The target was bis(5'-nucleosyl)-tetraphosphatase [asymmetrical] from Bacillota.

Target sequence: MRYEKSCGAVVFRQIGETWHVLLIRHERGHHISFPKGHVEPGENERQTAEREVLEETGIRVSVDMRFRAENRYMARPDVEKLVVFFVGIAGDQEPVAQQGEVAVAEWVDVDQAFERLTYEHDRRILRRALRYVRKGIAK

Starting minibinder sequence: GASEEELAKMSPEELMQYWEENPGTGKFDPALAQMKAFLEKGVVTKEQVAKIFEVFMRNNPITIEEGERLRALLAA

Structure prediction before any mutation:
């Protein structure tokens, strides 16, 4: 059994009165998901998440590690994978998809994002993350 | 996406193409049962089943328990 670990983030931006979330589609796939990637030697989870968001989408963000969502699954018959997601709130930045790796990187209205995401586990994570960031908004 | 009846009629190659093109739609238990049937009939080898499930798993994450069941099928 081999083990892989990736980290990423559910990244939000507020545009006007609406929340948007950063979604990607990889060049060689049809699925739509959050930015994430493998932990590199010497990196902690924060460093991995922030680096992968920057590399895949061009978005600079500091993640809030108090929100932590995990997804464990089999990537291959002999590979177990852990993906860790934090949340982040980005300022007024426009994404640039990583050439050769990411076909689309875009801000998507959160209501539309629930339908655009390919996997149910990502929808579950988005629901939790959205609740978390909305609680952080003072009235 | 394709109905369960439509999927049941697909060849191994057609299933691989379907899962590659339709991420998030595959169900592990039906797929495993179908590969067991293909093995029993001699339509595929275990090596071919492993390759078919690599495509499935890239597009449809499976649980640790489901992975154990797949490895058991391949281990004979």
């Amino acid at each position: 059994m081999r083990y892989e670990k990736s980290c990423g983030a559910v990244v939000f931006r507020q545009i006007g009165e609406t929340w948007h979330v950063l979604l990607i589609r990889h060049e060689r796939g049809h699925h739509i998901s959050f930015p994430k990637g493998h932990v590199e030697p010497g990196e902690n989870e924060r460093q991995t998440a922030e680096r992968e968001v920057l590399e895949e989408t061009g978005i600079r963000v500091s993640v809030d590690m108090r929100f932590r969502a995990e997804n464990r699954y089999m990537a291959r018959p002999d590979v177990e994978k852990l993906v860790v997601f934090f949340v982040g709130i980005a300022g007024d930045q426009e994404p640039v998809a990583q050439q050769g790796e990411v076909a689309v990187a875009e801000w998507v209205d959160v209501d539309q994002a629930f339908e655009r995401l390919t996997y149910e586990h990502d929808r579950r994570i988005l629901r939790r993350a959205l609740r978390y960031v909305r609680k952080g908004i003072a009235k | 996406g394709a109905s369960e009846e439509e999927l049941a009629k697909m060849s191994p190659e057609e299933l691989m193409q379907y899962w590659e093109e339709n991420p998030g739609t595959g169900k592990f238990d039906p797929a495993l049962a179908q590969m067991k049937a293909f093995l029993e009939k001699g339509v595929v080898t275990k090596e071919q089943v492993a390759k078919i499930f690599e495509v499935f798993m890239r597009n449809n994450p499976i649980t640790i328990e489901e992975g154990e069941r797949l490895r058991a099928l391949l281990a004979a």

Every structure here was predicted, and every statement about binding came from scoring those modelled interfaces rather than from measurement.

The first variant carried the replacement A50K, in helix 4 of the binder, and it was predicted to strengthen binding. The alanine had made no consistent contact with the target, whereas the longer lysine just grazed target P77. Nearby, binder E54 gave up its salt bridge with target R76 and settled against P77 instead. That rearrangement may have mattered, although such modest contacts did not clearly explain the gain. This variant became the running best.

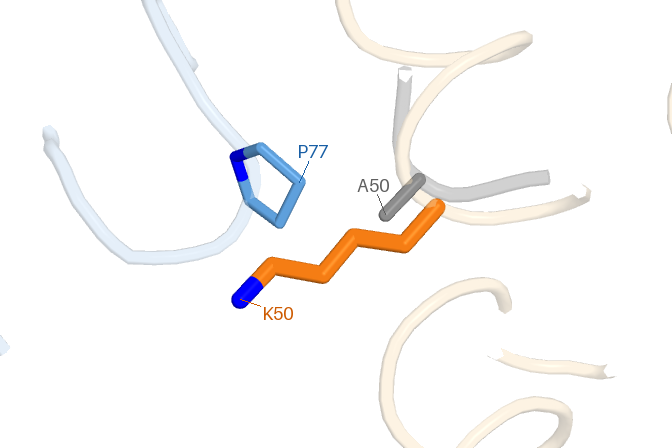
A50K is shown with target P77, with the old side chain in gray, the new one in orange and target residues in blue, as in all the close-ups. Dashes in these pictures mark polar contacts in a single prediction; the text follows the consensus of the predictions, so the two can differ.

E54A, one turn further along the same helix, was predicted to weaken binding. The glutamate had rested against target P77, while alanine made no lasting contact. Glutamate has methylene groups that can lie against a proline ring, so the shorter side chain probably lacked the reach. E54 stayed.

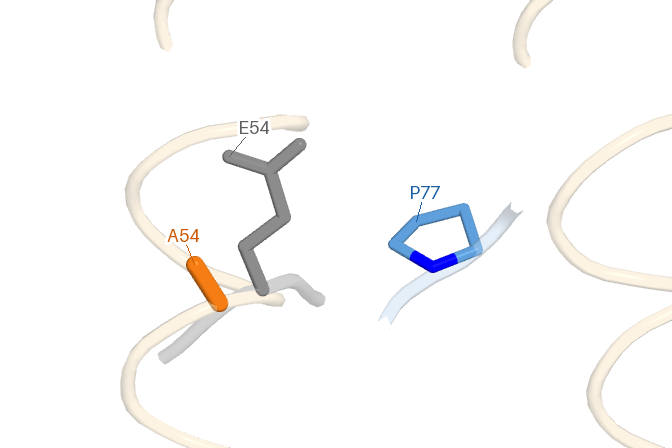
The binder replacement E54A is shown with target P77.

The next variant combined P23D, in a binder loop, with I64V, in helix 5, and the pair was predicted to be deleterious. In the running best, P23 lay against target H30, H31 and T118, and I64 against target Y73, M74 and E80. The variant could not be placed on the target with confidence, so there were no new contacts to interpret, and neither replacement could be singled out.

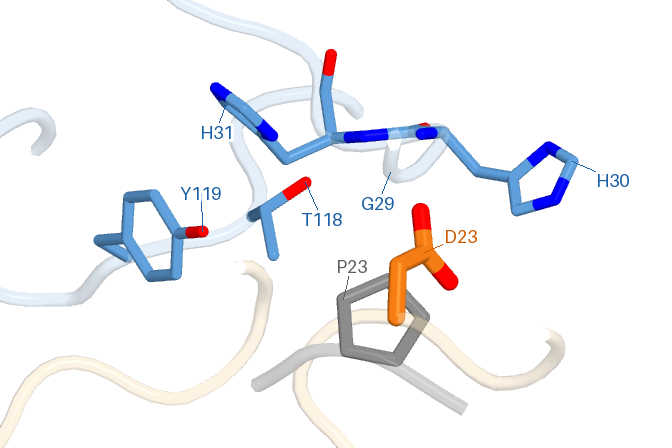
P23D is shown with target G29, H30, H31, T118 and Y119.

L70Y, in binder helix 5, was predicted to be neutral. Tyrosine leaned on target P77 as leucine had, suggesting that an aromatic ring could serve there as well as an aliphatic chain. Binder E54 lost its own contact with P77, so that contact was apparently not essential in every setting. The running best kept L70.

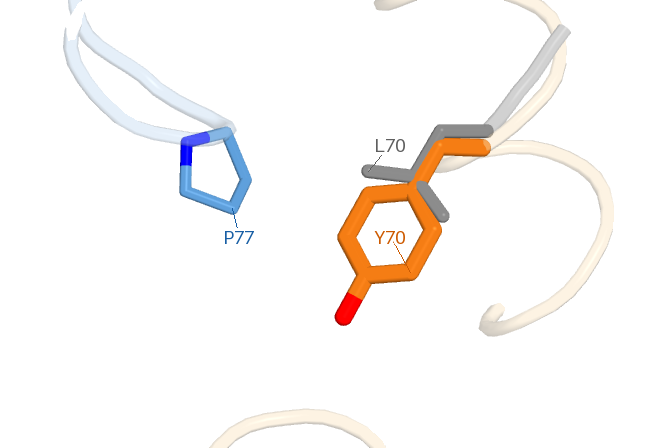
L70Y is shown with target P77.

With G24Q, in a binder loop, predicted binding weakened sharply. The glycine had only brushed target T118 and Y119, and the glutamine variant yielded no reliable arrangement of the complex. Glycine takes little room and allows backbone angles that other residues disfavor. Either property might have been needed here, and the glycine was retained.

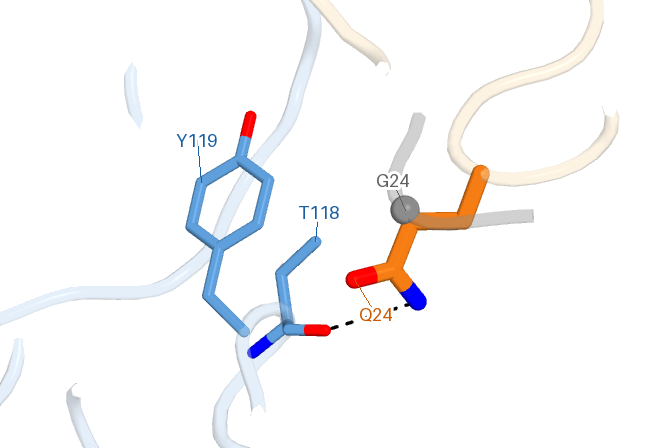
G24Q is shown with target T118 and Y119.

At the neighboring binder position, P23Q was predicted to weaken binding. Where proline had nestled against target H30, H31 and T118, glutamine left the binder's placement uncertain. Both variants lacking P23 had now behaved this way, though only this one isolated the position. The compact proline ring probably supplied a fitting surface and held the loop in shape, which a flexible polar chain would do less well.

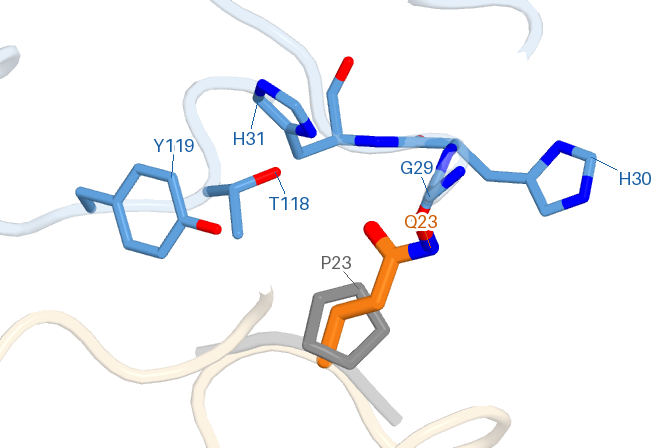
P23Q is shown with target G29, H30, H31, T118 and Y119.

Tried alone, I64V was predicted to be deleterious. Binder I64 had spanned target Y73, M74 and E80, but valine, one carbon smaller, reached only E80. A new contact between binder P61 and target H121 did not make up the difference. The likely cost was the lost nonpolar contact with the tyrosine and methionine, and I64 remained.

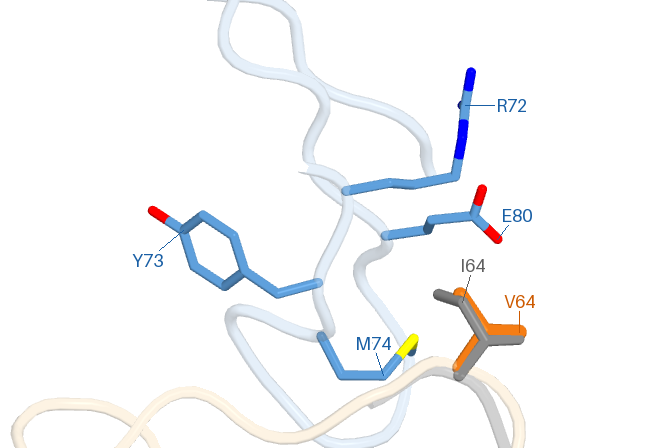
I64V is shown with target R72, Y73, M74 and E80.

The same shortening in a nearby binder loop, I62V, was predicted to strengthen binding greatly. Like isoleucine, valine lay against target M74 and formed a backbone-to-backbone hydrogen bond with it. The differences appeared around it: binder M57 gained contact with target A75, and binder P61 lost contact with target Y73. Both isoleucine and valine are beta-branched and suit an extended backbone beside a strand, and the smaller one may have let the binder seat itself better. The contacts alone did not account for so large a gain. This variant, with K50 and V62, became the running best.

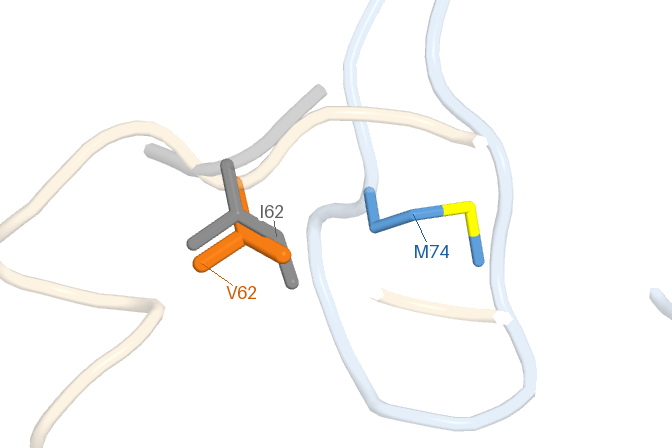
I62V is shown with target M74.

Two binder loop replacements, A2E and G26D, were together predicted to be strongly deleterious. Neither position had a persistent contact with the target before or after, and the only addition was a hydrogen bond involving the backbone between binder R58 and target Y119. The contacts therefore left the loss unexplained. Added negative charge or an altered loop shape might have contributed, but the two replacements could not be separated, and both were dropped.

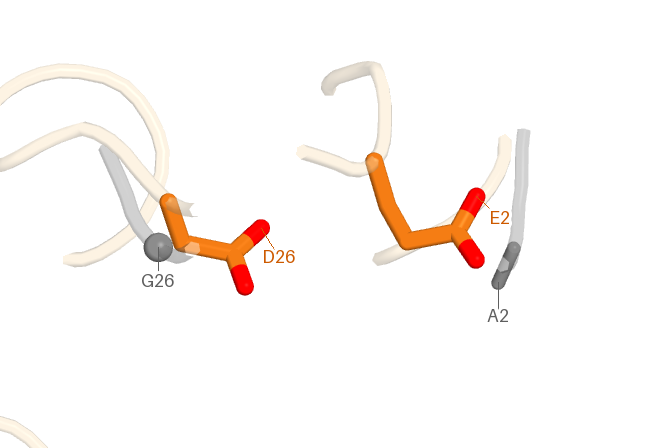
A2E and G26D are shown with the old binder laid onto the new pose and no target residue near enough to draw.

I64L left predicted binding essentially unchanged. Leucine preserved the contacts with target Y73, M74 and E80 and also reached target R72, while binder P61 picked up target H121. Set beside the valine result, this suggested that a sufficiently large nonpolar side chain mattered more than its branching. The added contacts brought no clear benefit, so the running best kept isoleucine.

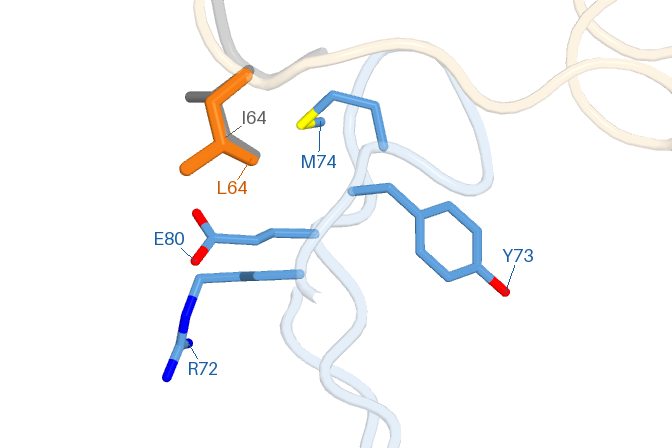
I64L is shown with target R72, Y73, M74 and E80.

At the same binder position, I64E was predicted to weaken binding severely. The isoleucine's packing against target Y73, M74 and E80 disappeared, and the new carboxylate sat close to the negative charge of E80. Binder E54 also shifted from target P77 to R76. Charge repulsion on top of lost nonpolar contact would plausibly explain why glutamate fared worse than valine had.

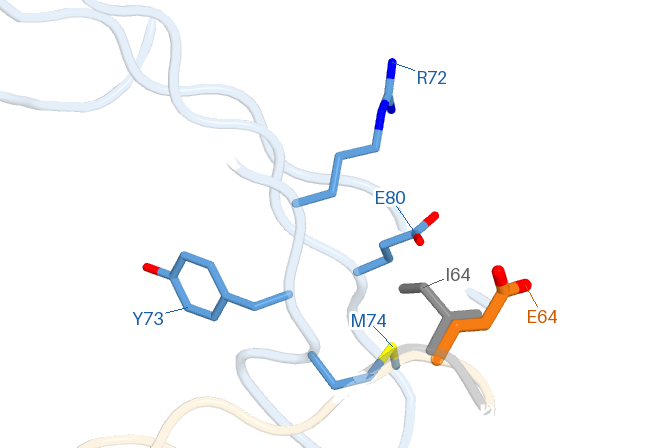
I64E is shown with target R72, Y73, M74 and E80.

For P61A, in the loop just before binder V62, the prediction was weaker binding. Proline had rested on target Y119, whereas alanine merely skimmed target H121. Further away, binder P23 lost target H31, and binder K50 came to lie against target P77. Proline rings often stack well on aromatic side chains, and they also stiffen loops, so alanine may have given up both advantages. P61 was kept.

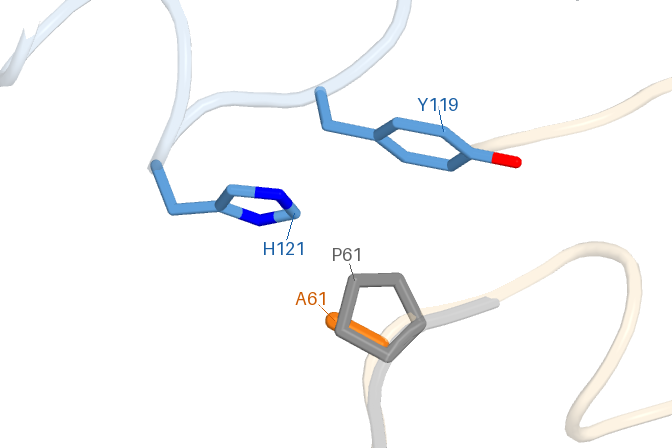
P61A is shown with target Y119 and H121.

I64V then returned, this time in the binder containing V62, and was again predicted to be deleterious. As before, valine touched target E80 but lost the isoleucine's contacts with target Y73 and M74. The same result in two backgrounds supported the inference that valine was too short for this site, and the running best stood.

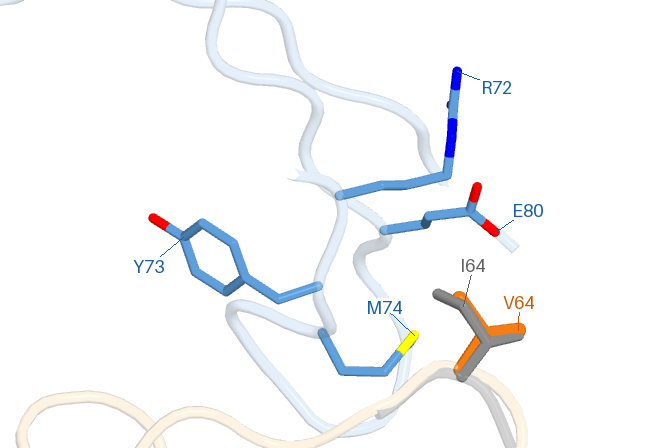
I64V in the V62 background is shown with target R72, Y73, M74 and E80.

Pairing G26S, in a binder loop, with F53M, in helix 4, was predicted to be beneficial. Neither position made a sustained contact with the target, with the old residues or the new, so the contacts offered no explanation. An indirect effect on the binder's loop or internal packing was possible, and the credit belonged to the pair, since neither was tried alone. Both replacements entered the running best.

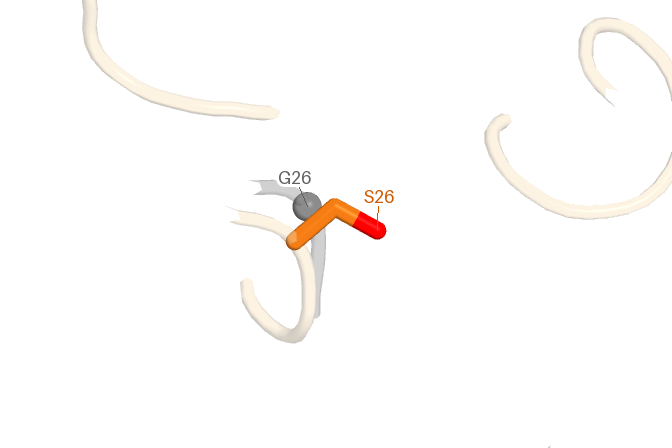
G26S is shown with no target residue near enough to draw.

A variant joining G24Q with G67A, in binder helix 5, was predicted to weaken binding greatly. Binder G24 had lightly touched target T118 and Y119, and binder G67 had lightly touched target M74. With both replaced, the model gave no trustworthy position for the binder. G24Q alone had done comparable damage earlier, so this result said little about alanine at position 67. Both glycines stayed.

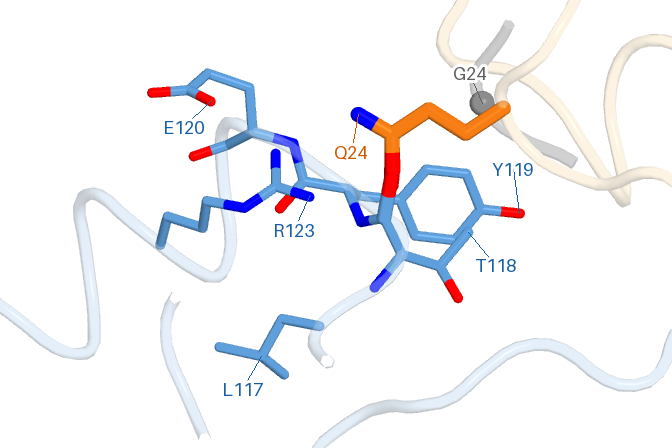
G24Q is shown with target L117, T118, Y119, E120 and R123.

E54A together with G67Q was predicted to be highly deleterious. Binder E54 had lain against target P77 and binder G67 had grazed target M74, but the variant's docking was too uncertain to assign contacts. E54A alone had caused a smaller predicted loss in an earlier background, which hinted that glutamine added to the harm, perhaps by crowding M74. Without a variant carrying G67Q alone, that remained an inference.

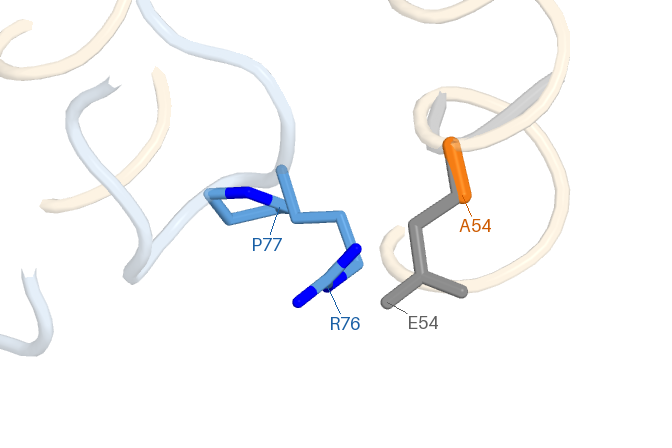
E54A is shown with target R76 and P77, with the variant laid onto the earlier design's pose.

The best design overall carried G26S, A50K, F53M and I62V. It was predicted to bind far more strongly than the starting minibinder, and its interface was modelled with confidence.

Final sequence: GASEEELAKMSPEELMQYWEENPGTSKFDPALAQMKAFLEKGVVTKEQVKKIMEVFMRNNPVTIEEGERLRALLAA

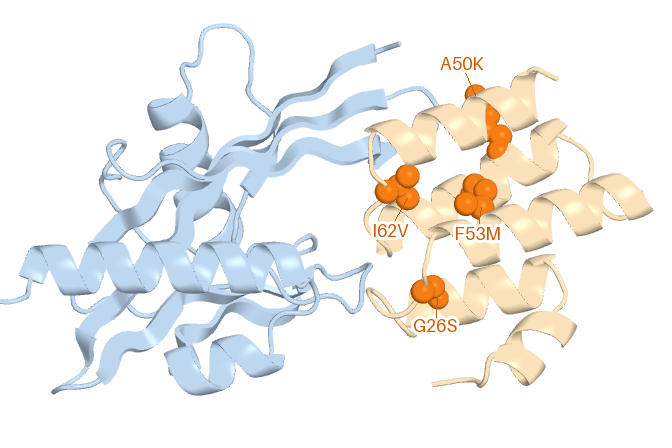
The whole final complex is shown with the target in pale blue, the binder in pale orange and the side chains that differ from the start as orange spheres.

The predictions favored a binder that covered the target's stretch from Y73 to P77 with well-fitted, mostly nonpolar side chains. At binder position 62 they preferred valine to isoleucine, with its backbone hydrogen-bonded to target M74. At position 64 they preferred isoleucine or leucine, large enough to reach target Y73 and M74 and uncharged beside target E80. Around target P77, they favored lysine over alanine at binder position 50 and glutamate over alanine at 54, and accepted leucine or tyrosine at 70. Binder M57 lay along target M74 to P77, and binder R71 touched target M1 and P77 and hydrogen-bonded to the P77 backbone, though neither binder position was varied.

Against the target's loops, the predictions favored binder P23 on target H30, H31 and T118, and binder P61 on target Y119, with which binder N59 also made a backbone hydrogen bond. They favored glycine at binder position 24, and S26 and M53 as a pair away from the interface. Keeping G67 was the cautious choice, since it was only replaced alongside other deleterious changes. The things to avoid, by these predictions, were a short or acidic side chain at 64, glutamine at 23 or 24, alanine at 54 or 61, and the acidic pair A2E and G26D.